The target is a TfoX N-terminal domain-containing protein from Haematobacter. Its binding site is largely helical, with some loop and strand at the margins, and mixes charged side chains with nonpolar patches. The binder is an antibody Fv.

Target sequence: MGEWQGSAMAWETGLEQLLREDMEPFGHFGERRMFGGLAFFRQGNMMAGLISRGIFYRIGKAAAPAALALPGVSPFQMGRMRALGGIVLLGDEAAGDDMIRGDLLAQAIRFTDSLPAK

Starting Fv: VH: EVQLVQSGAEVKKPGESLKISCKGSGYTFTSYLIGWVRQMPGKGLEWMGDIFPRISSTTYSEKFKVQVTISADKSISTAYLQWSSLKASDTAMYYCARAMIGITRNGSERGEYWGQGTLVTVSS VL: DIVMTQTPLSLSVTPGQPASISCRSSQSFLDSNGFTYLHWYLQKPGQSPQLLIYKVSNRASGVPDRFSGSGSGTDFTLKISRVEAEDVGVYYCSQRHYRPITFGQGTKVEIK

Co-folded model of the target and the binder:
């Protein structure tokens, strides 16, 4: 009974609130409903978001291998997102780890700030 | 209780290197961004960049990107601003500042805090 | 970069009278998520800047209620209902809505 038994979907269990709180120090983010979830944009570039399985972060191809070694982190390759590459998914169990969420977010901010504004 | 204490004033010559420090105490250092702000004599405030100390993730203002290096040593809760070769035009007051809100929930303490400033004088 | 333009650049006020400082951004901060990351700072003589108002209208801890902020889009205002001697210094608006973070030029407030 100590596991996340009540957590069927990340966005239904308040992970949206956690991600929004994580992002506040970095200022404004655009939002769009996409992929059956919610995506956040930084100067017109997709940065992170929520789907039923967890939180995805666009950290770039160079950073992705190290992130994939973290517990609960897997490639995010569904649909049209497959073409972008360098996106990782943080699943329900690992999303409770404040340190993993913070690290992935900071990397996603750094990466998307390096891209041309759209 | 939250404090940012900066290293003391510096008097340098053009071409010399310099590394100034900002030590944070009274909070979880690795949970908050630390920013650096320049104020040239008689002028306003300019954001130079910031760092997330836990993973040394930095962002720079384009103006300062090649002029300075921002770094941190999380083992001693200290952020740094560094020049490899100072110019007379680097004469200014330099402030560090902690973001009001932490990136993680471990940084639940709220408030924006500024160091006391480090005056850097570069004279030829 | 977003340019923040303050008016006036200098203001001389009789103690006890109101003061008002305008800040205009080169880009609108109106959007669908509701928050505007526009802040006001006071730098007293010989001191570090201190946060007065965050997100347009919220007073930072310990800031007297004679300070208030308002505005939206591109136009923002800081008001001091009754200026006191301790309010002298340079006031800056700042945006951290988009990076890079930028500041207005500053408004020097003096007592007559």
């Amino acid at each position: 009974m100590g596991e996340w038994q009540g957590s069927a979907m990340a966005w239904e269990t308040g992970l949206e609130q956690l991600l929004r709180e994580d992002m506040e120090p970095f200022g404004h983010f655009g939002e769009r409903r996409m992929f059956g979830g919610l995506a956040f944009f930084r100067q017109g570039n997709m940065m992170a978001g929520l789907i039923s399985r967890g939180i995805f972060y666009r950290i770039g191809k160079a950073a992705a291998p190290a992130a994939l070694a973290l517990p609960g982190v897997s490639p995010f390759q569904m649909g049209r997102m497959r073409a972008l590459g360098g996106i990782v998914l943080l699943g329900d169990e690992a999303a409770g780890d404040d340190m993993i969420r913070g690290d992935l977010l900071a990397q996603a901010i750094r990466f998307t700030d390096s891209l041309p504004a759209k | 209780e939250v404090q940012l204490v900066q290293s003391g004033a510096e008097v340098k010559k053009p071409g010399e290197s310099l590394k100034i420090s900002c030590k944070g105490s009274g909070y979880t250092f690795t949970s908050y961004l630390i920013g650096w702000v320049r104020q040239m004599p008689g002028k306003g405030l300019e954001w130079m960049g910031d760092i997330f100390p836990r993973i040394s993730s930095t962002t720079y203002s384009e103006k300062f990107k090649v002029q300075v290096t921002i770094s941190a040593d999380k083992s001693i809760s200290t952020a740094y601003l560094q020049w490899s070769s100072l110019k007379a035009s680097d004469t200014a007051m330099y402030y560090c500042a902690r973001a009001m809100i932490g990136i993680t929930r471990n940084g639940s303490e709220r408030g924006e805090y500024w160091g006391q400033g480090t005056l850097v004088t570069v004279s030829s | 970069d977003i340019v923040m333009t303050q008016t006036p650049l200098s203001l001389s006020v009789t103690p006890g009278q109101p003061a008002s400082i305008s800040c205009r951004s080169s880009q609108s901060f109106l959007d669908s998520n509701g928050f505007t990351y526009l802040h006001w700072y006071l730098q007293k003589p010989g001191q570090s800047p201190q946060l007065l108002i965050y997100k347009v209208s919220n007073r930072a801890s310990g800031v007297p209620d004679r300070f208030s902020g308002s505005g939206s889009g591109t136009d923002f205002t800081l008001k001091i209902s009754r200026v006191e001697a301790e309010d002298v210094g340079v006031y800056y608006c700042s945006q951290r809505h988009y990076r890079p973070i930028t500041f207005g030029q500053g408004t020097k407030v003096e007592i007559k």

Binder residues are marked heavy or light and numbered sequentially along each chain. Structures and binding changes alike are computed rather than measured, and reflect a model's prediction of each interface. Each mutant is made from, and compared with, the incumbent, meaning the best design so far.

The first mutant, heavy p.Arg54Phe, is expected to reduce affinity. In CDR-H2, heavy Arg54 lies against target Met99 and forms a salt bridge with target Asp103. Phenylalanine cannot pair with a carboxylate, a plausible reason for the loss, although the mutant cannot be placed reliably on the target. The starting design remains the incumbent.

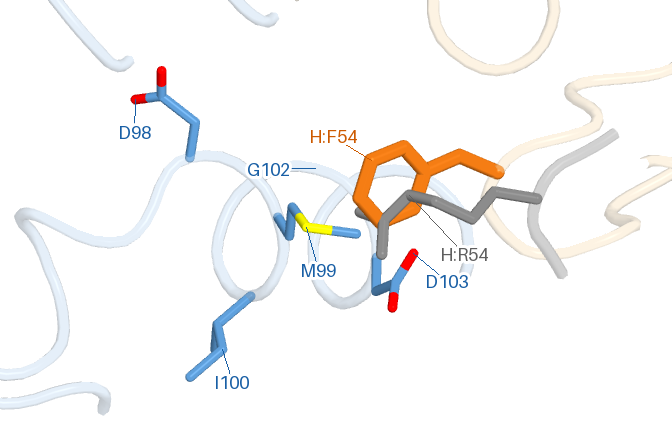
Heavy p.Arg54Phe laid onto the earlier pose, with the old side chain gray, the new one orange and target residues, including Met99 and Asp103, blue. These views use one predicted model apiece and draw its polar contacts as dashes; the text counts only contacts that most of the models share.

Heavy p.Arg105Ser / light p.Phe35Tyr is expected to enhance affinity, and both mutations are carried forward. Heavy Arg105, in CDR-H3, contacts target Leu18 and pairs with target Glu21, but also sits near the positive charge of target Arg101. Serine still touches the glutamate and removes that repulsion, which may outweigh the lost salt bridge. Light position 35, in CDR-L1, makes no consistent target contact as either phenylalanine or tyrosine, but the two mutations' contributions cannot be separated.

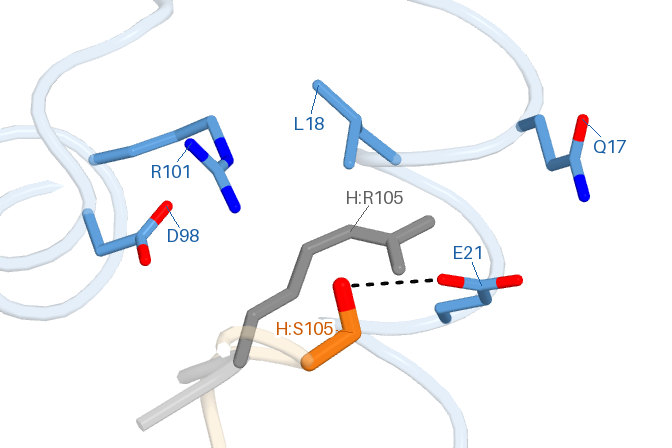
Heavy p.Arg105Ser with target Leu18, Glu21, Asp98 and Arg101.

With heavy p.Ile55Gln, reduced affinity is expected. This CDR-H2 isoleucine rests on target Asp103, Ala106 and Gln107. Glutamine adds a hydrogen bond to target Asp103 but loses touch with target Gln107. A polar group must shed water to enter an interface, and the new bond may not repay that cost. Isoleucine stays.

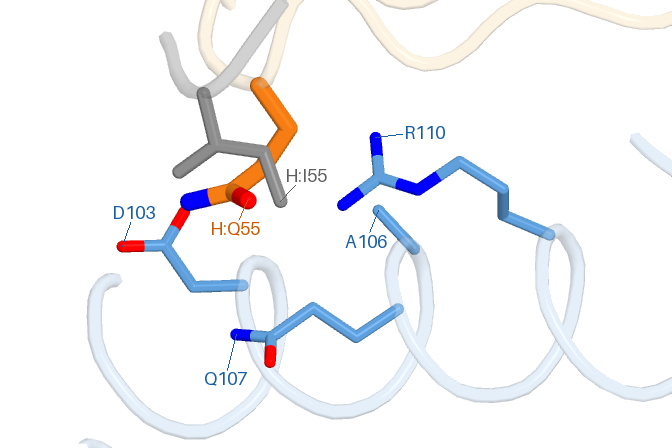
Heavy p.Ile55Gln beside target Asp103, Ala106 and Gln107.

Heavy p.Ser57Tyr is predicted to enhance affinity and joins the incumbent. The serine, also in CDR-H2, hydrogen-bonds to the backbone of target Ala106. Tyrosine reaches farther along the helix, lying against target Arg110 and Asp113 and hydrogen-bonding to the latter. A broad ring with a polar tip seems to suit this charged surface, even though heavy Ile55 gives up its contact with target Asp103.

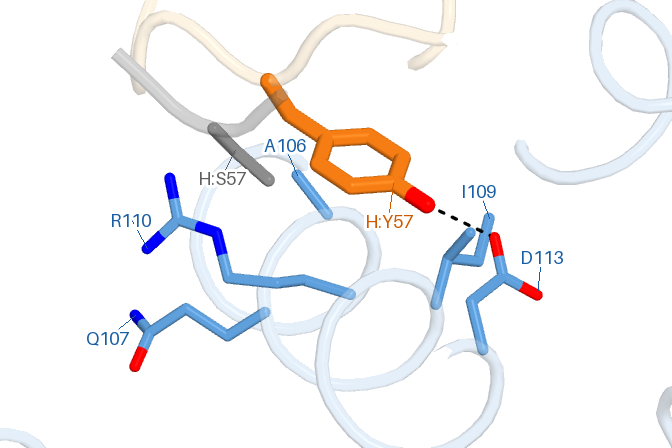
Heavy p.Ser57Tyr with target Ala106, Arg110 and Asp113.

For light p.Asn33Tyr, enhanced affinity is expected, making this mutant the incumbent. Both side chains touch target Glu31 from CDR-L1, so the local contacts explain little. Elsewhere, heavy Phe52 gains target Phe26, heavy Arg54 gains target Gly102, heavy Ile103 trades target Phe26 for Asp22, and heavy Thr104 stops resting on target Asp98. The benefit may come from the larger ring or from this wider resettling.

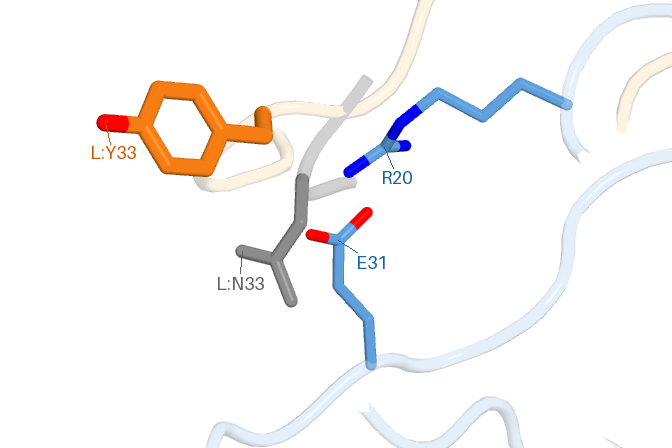
Light p.Asn33Tyr near target Arg20 and Glu31, with the old binder laid onto the new pose.

Heavy p.Ile103Leu is expected to reduce affinity and is dropped. The CDR-H3 isoleucine fits against target Asp22, Arg101 and Gly102, and leucine misses the arginine. Heavy Arg54 also loses target Gly102, although some contacts appear elsewhere. Since isoleucine and leucine are isomers, the position of the branch probably matters here, beyond hydrophobicity alone.

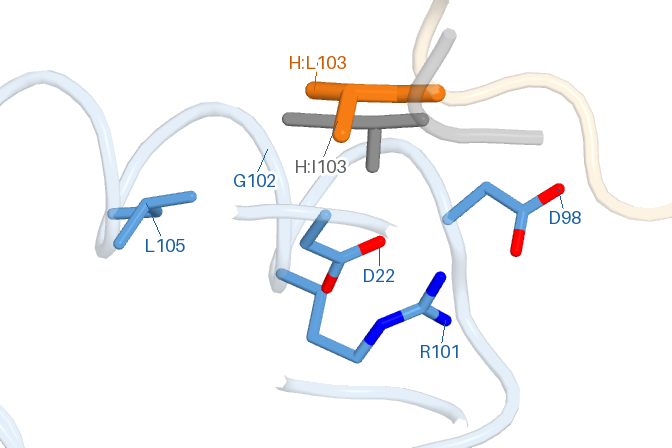
Heavy p.Ile103Leu among target Asp22, Arg101, Gly102 and Leu105.

Light p.His97Arg leaves predicted affinity about the same. In CDR-L3, either residue lies against target His28, with backbone-to-backbone and additional hydrogen bonding. Preserving that arrangement may be why arginine is tolerated, while contacts gained by the heavy chain may offset those lost by the light chain. The incumbent keeps histidine.

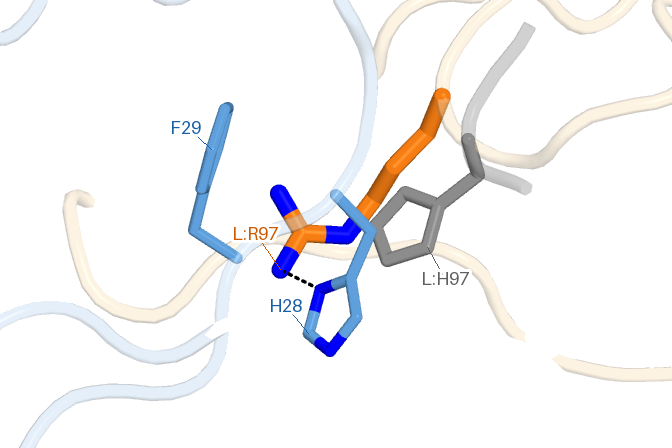
Light p.His97Arg beside target His28 and Phe29.

Heavy p.Phe52Asp is expected to reduce affinity sharply. The CDR-H2 phenylalanine covers target Phe26, Gly102 and Ala106, a nonpolar patch whose small residues let a ring approach the helix closely. Aspartate is shorter, charged and costly to bury. That mismatch is a likely cause, though the model finds no dependable arrangement for this mutant. Phenylalanine is retained.

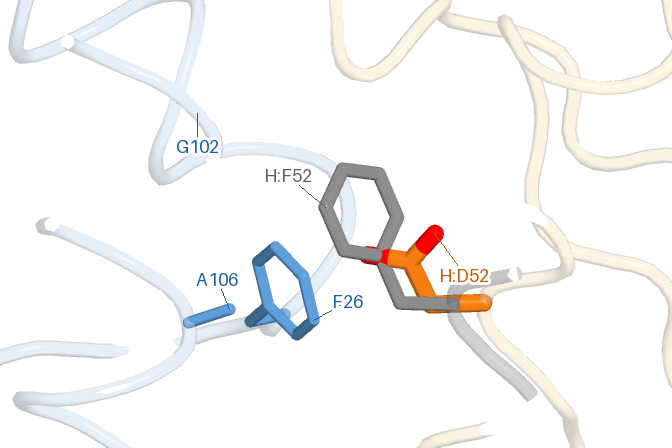
Heavy p.Phe52Asp with target Phe26, Gly102 and Ala106.

The mutant heavy p.Ile103Asn / light p.His97Tyr brings a large predicted reduction in affinity, and neither mutation is kept. Like leucine, heavy Asn103 reaches target Asp22 and Gly102 but misses Arg101, and it also makes a nonpolar position polar. Light Tyr97 preserves the interactions with target His28. Suspicion therefore falls on the heavy mutation, but other contacts shift too, and neither change is tested alone.

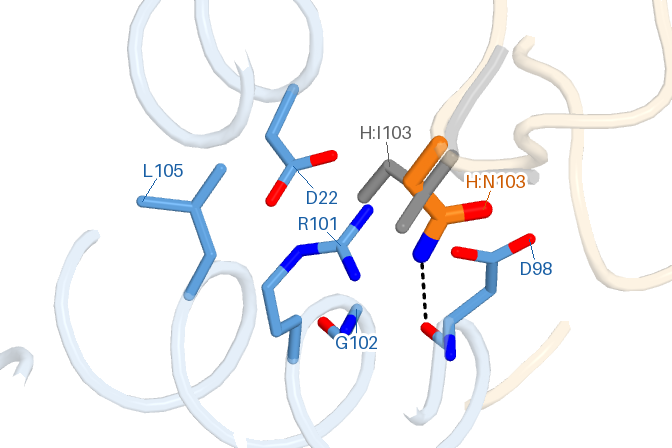
Heavy p.Ile103Asn among target Asp22, Arg101 and Gly102.

Heavy p.Thr104Asn is expected to have little effect on affinity, so the incumbent stands. The CDR-H3 threonine uses its backbone to hydrogen-bond to target Arg101, whereas asparagine only grazes target Leu18, Asp22, Asp98 and Arg101. New contacts of heavy Ile55 with target Arg110 and heavy Ala99 with target Pro25 may compensate.

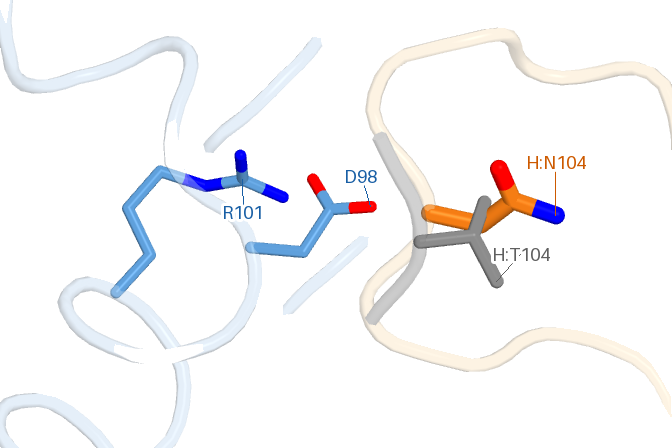
Heavy p.Thr104Asn beside target Asp98 and Arg101.

For light p.Tyr33Gln / light p.Tyr98Ser, the model predicts reduced affinity. Light Gln33 keeps the contact with target Glu31, adds a hydrogen bond to it and reaches target Arg20. In CDR-L3, however, light Ser98 loses the tyrosine's contact with target His28, and light His97 loses a hydrogen bond to that same residue. Removing either ring could be responsible, and both tyrosines stay.

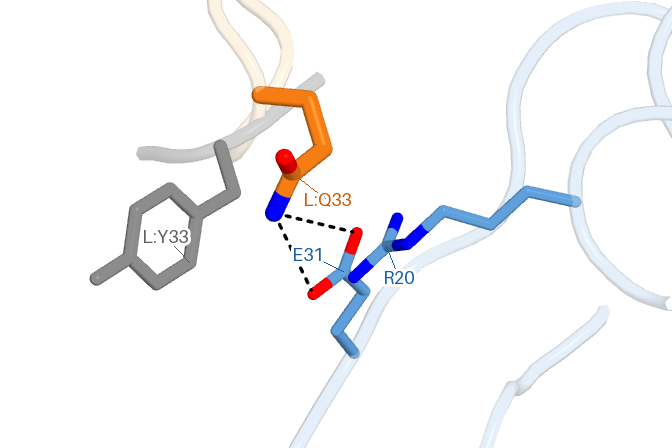
Light p.Tyr33Gln with target Arg20 and Glu31.

Heavy p.Thr104Ile is expected to reduce affinity greatly and is set aside. Isoleucine leans on target Asp98 and Met99, but the backbone hydrogen bond to target Arg101 is gone. Heavy Phe52, Arg54 and Ile103 also lose target Phe26, Gly102 and Asp22, respectively. Because asparagine is tolerated without that bond, the likelier problem is a bulky nonpolar group that unsettles the surrounding interface.

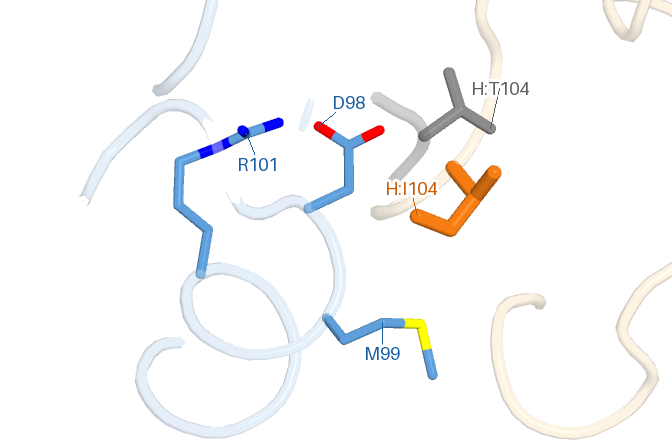
Heavy p.Thr104Ile near target Asp98, Met99 and Arg101.

Together, heavy p.Ser31Thr / light p.Tyr33Thr reduce predicted affinity, leaving the incumbent unchanged. Heavy position 31, in CDR-H1, has no persistent contact before or after, and light Thr33 still touches target Glu31. Yet heavy Ile103 returns to target Phe26 and loses target Arg101, while heavy Arg54 loses target Gly102. This partly reverses the resettling seen with light Tyr33, suggesting an indirect role for that ring, though the heavy mutation may contribute.

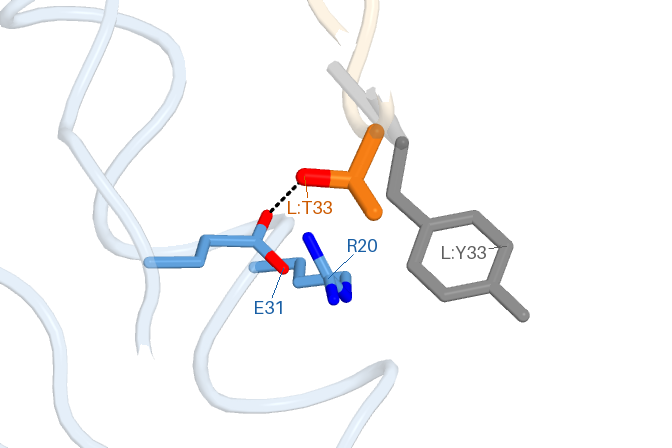
Light p.Tyr33Thr beside target Arg20 and Glu31.

Heavy p.Ile55Ser is expected to reduce affinity and is not adopted. Isoleucine now sits against target Ala106 and Gln107, while serine scarcely reaches the alanine. Taken with the glutamine mutant, this suggests that the position needs nonpolar bulk, which neither a short nor a long polar residue replaces.

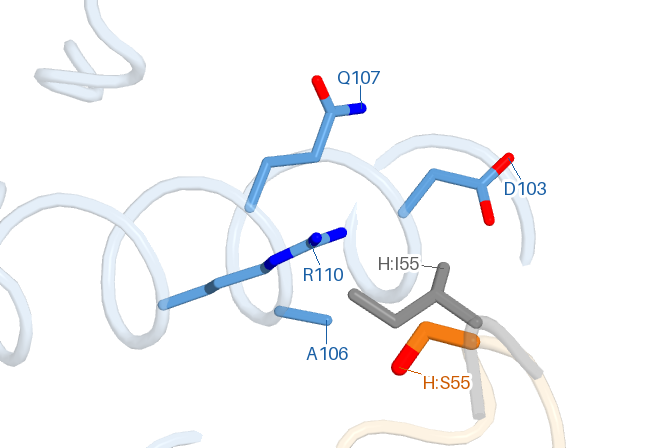
Heavy p.Ile55Ser with target Asp103, Ala106 and Gln107.

With heavy p.Phe52Asn / heavy p.Asn106Gly, a steep reduction in affinity is expected, and the incumbent holds. The modelled complex is too uncertain for its contacts to be read. Removing the ring that covers target Phe26, Gly102 and Ala106 is a likely cause, as with aspartate. Heavy Asn106 has no stable target contact, but glycine there could loosen CDR-H3 and share the blame.

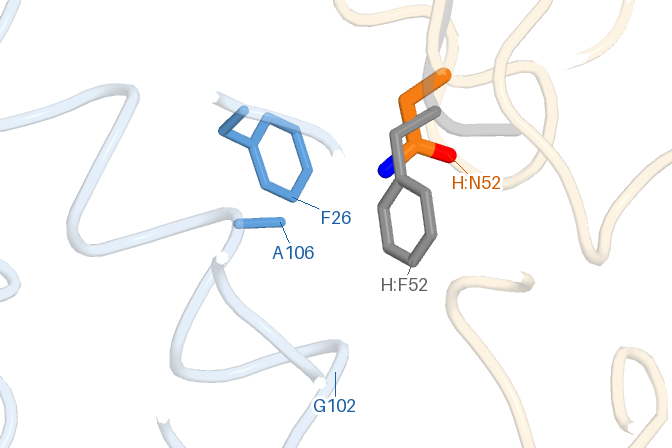
Heavy p.Phe52Asn near target Phe26, Gly102 and Ala106.

Heavy p.Phe52Tyr is expected to leave affinity essentially unchanged. Tyrosine covers the same patch of target Phe26, Gly102 and Ala106, supporting the inference that the aromatic ring is what counts. Its hydroxyl brings no evident advantage, and phenylalanine remains.

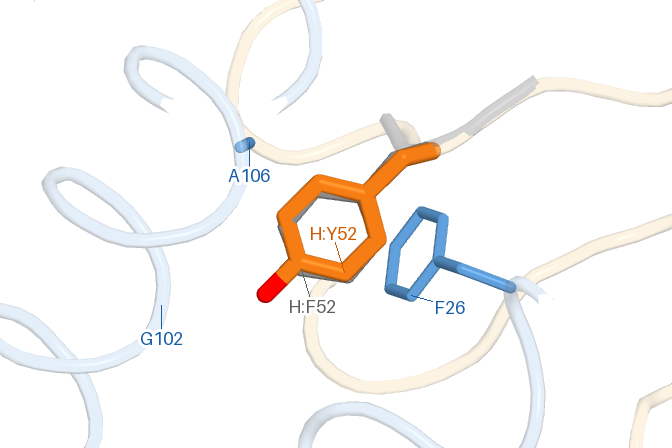
Heavy p.Phe52Tyr beside target Phe26, Gly102 and Ala106.

Heavy p.Arg54Tyr / light p.His97Asn is predicted to reduce affinity severely and is discarded. Heavy Arg54 stretches across target Met99, Gly102 and Asp103, whereas tyrosine only brushes the aspartate. Light Asn97 retains just the backbone pairing with target His28, and the binder shifts on the target. Weakening both regions at once may explain the size of the loss, but their shares are unknown.

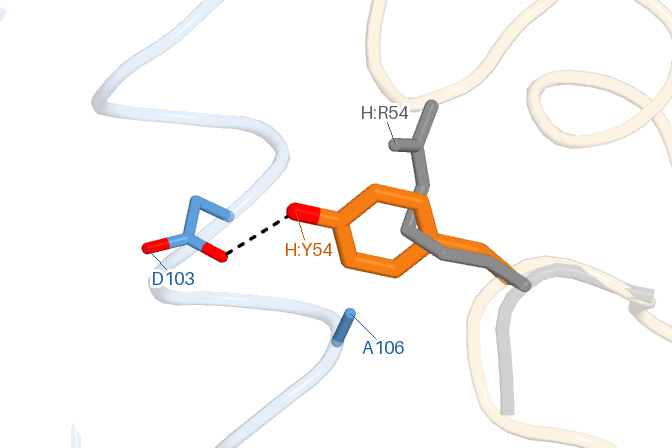
Heavy p.Arg54Tyr near target Asp103 and Ala106, with the old binder laid onto the new pose.

The best design overall is heavy p.Ser57Tyr / heavy p.Arg105Ser / light p.Asn33Tyr / light p.Phe35Tyr. It is expected to have much higher affinity than the start, and its interface is predicted with moderate confidence.

Final Fv: VH: EVQLVQSGAEVKKPGESLKISCKGSGYTFTSYLIGWVRQMPGKGLEWMGDIFPRISYTTYSEKFKVQVTISADKSISTAYLQWSSLKASDTAMYYCARAMIGITSNGSERGEYWGQGTLVTVSS VL: DIVMTQTPLSLSVTPGQPASISCRSSQSFLDSYGYTYLHWYLQKPGQSPQLLIYKVSNRASGVPDRFSGSGSGTDFTLKISRVEAEDVGVYYCSQRHYRPITFGQGTKVEIK

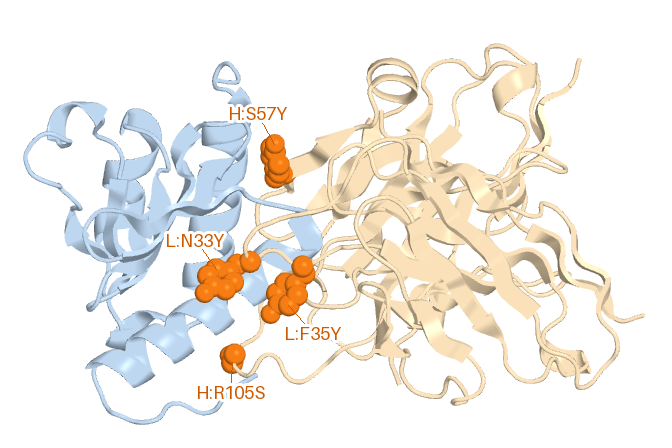
The whole final complex, with the target pale blue, the binder pale orange and side chains that differ from the start as orange spheres.

Against this target, the predictions favor a CDR-H2 that lies closely along the helix. That means phenylalanine or tyrosine at heavy 52 over target Phe26, Gly102 and Ala106, arginine at heavy 54 beside target Met99 and Asp103, isoleucine at heavy 55, and tyrosine at heavy 57 reaching target Arg110 and Asp113. In CDR-H3 they favor isoleucine at heavy 103, a modest polar residue at heavy 104 and, on the evidence of a paired mutation, serine over arginine at heavy 105. In the light chain they favor tyrosine at 33 beside target Glu31, with histidine or arginine at 97 and possibly tyrosine at 98 holding target His28.

The predictions argue against small polar or acidic residues at heavy 52, aromatic rings at heavy 54, polar residues at heavy 55, altered branching at heavy 103 and nonpolar bulk at heavy 104. They also give little reason to accept a new hydrogen bond at the price of well-fitted nonpolar contact.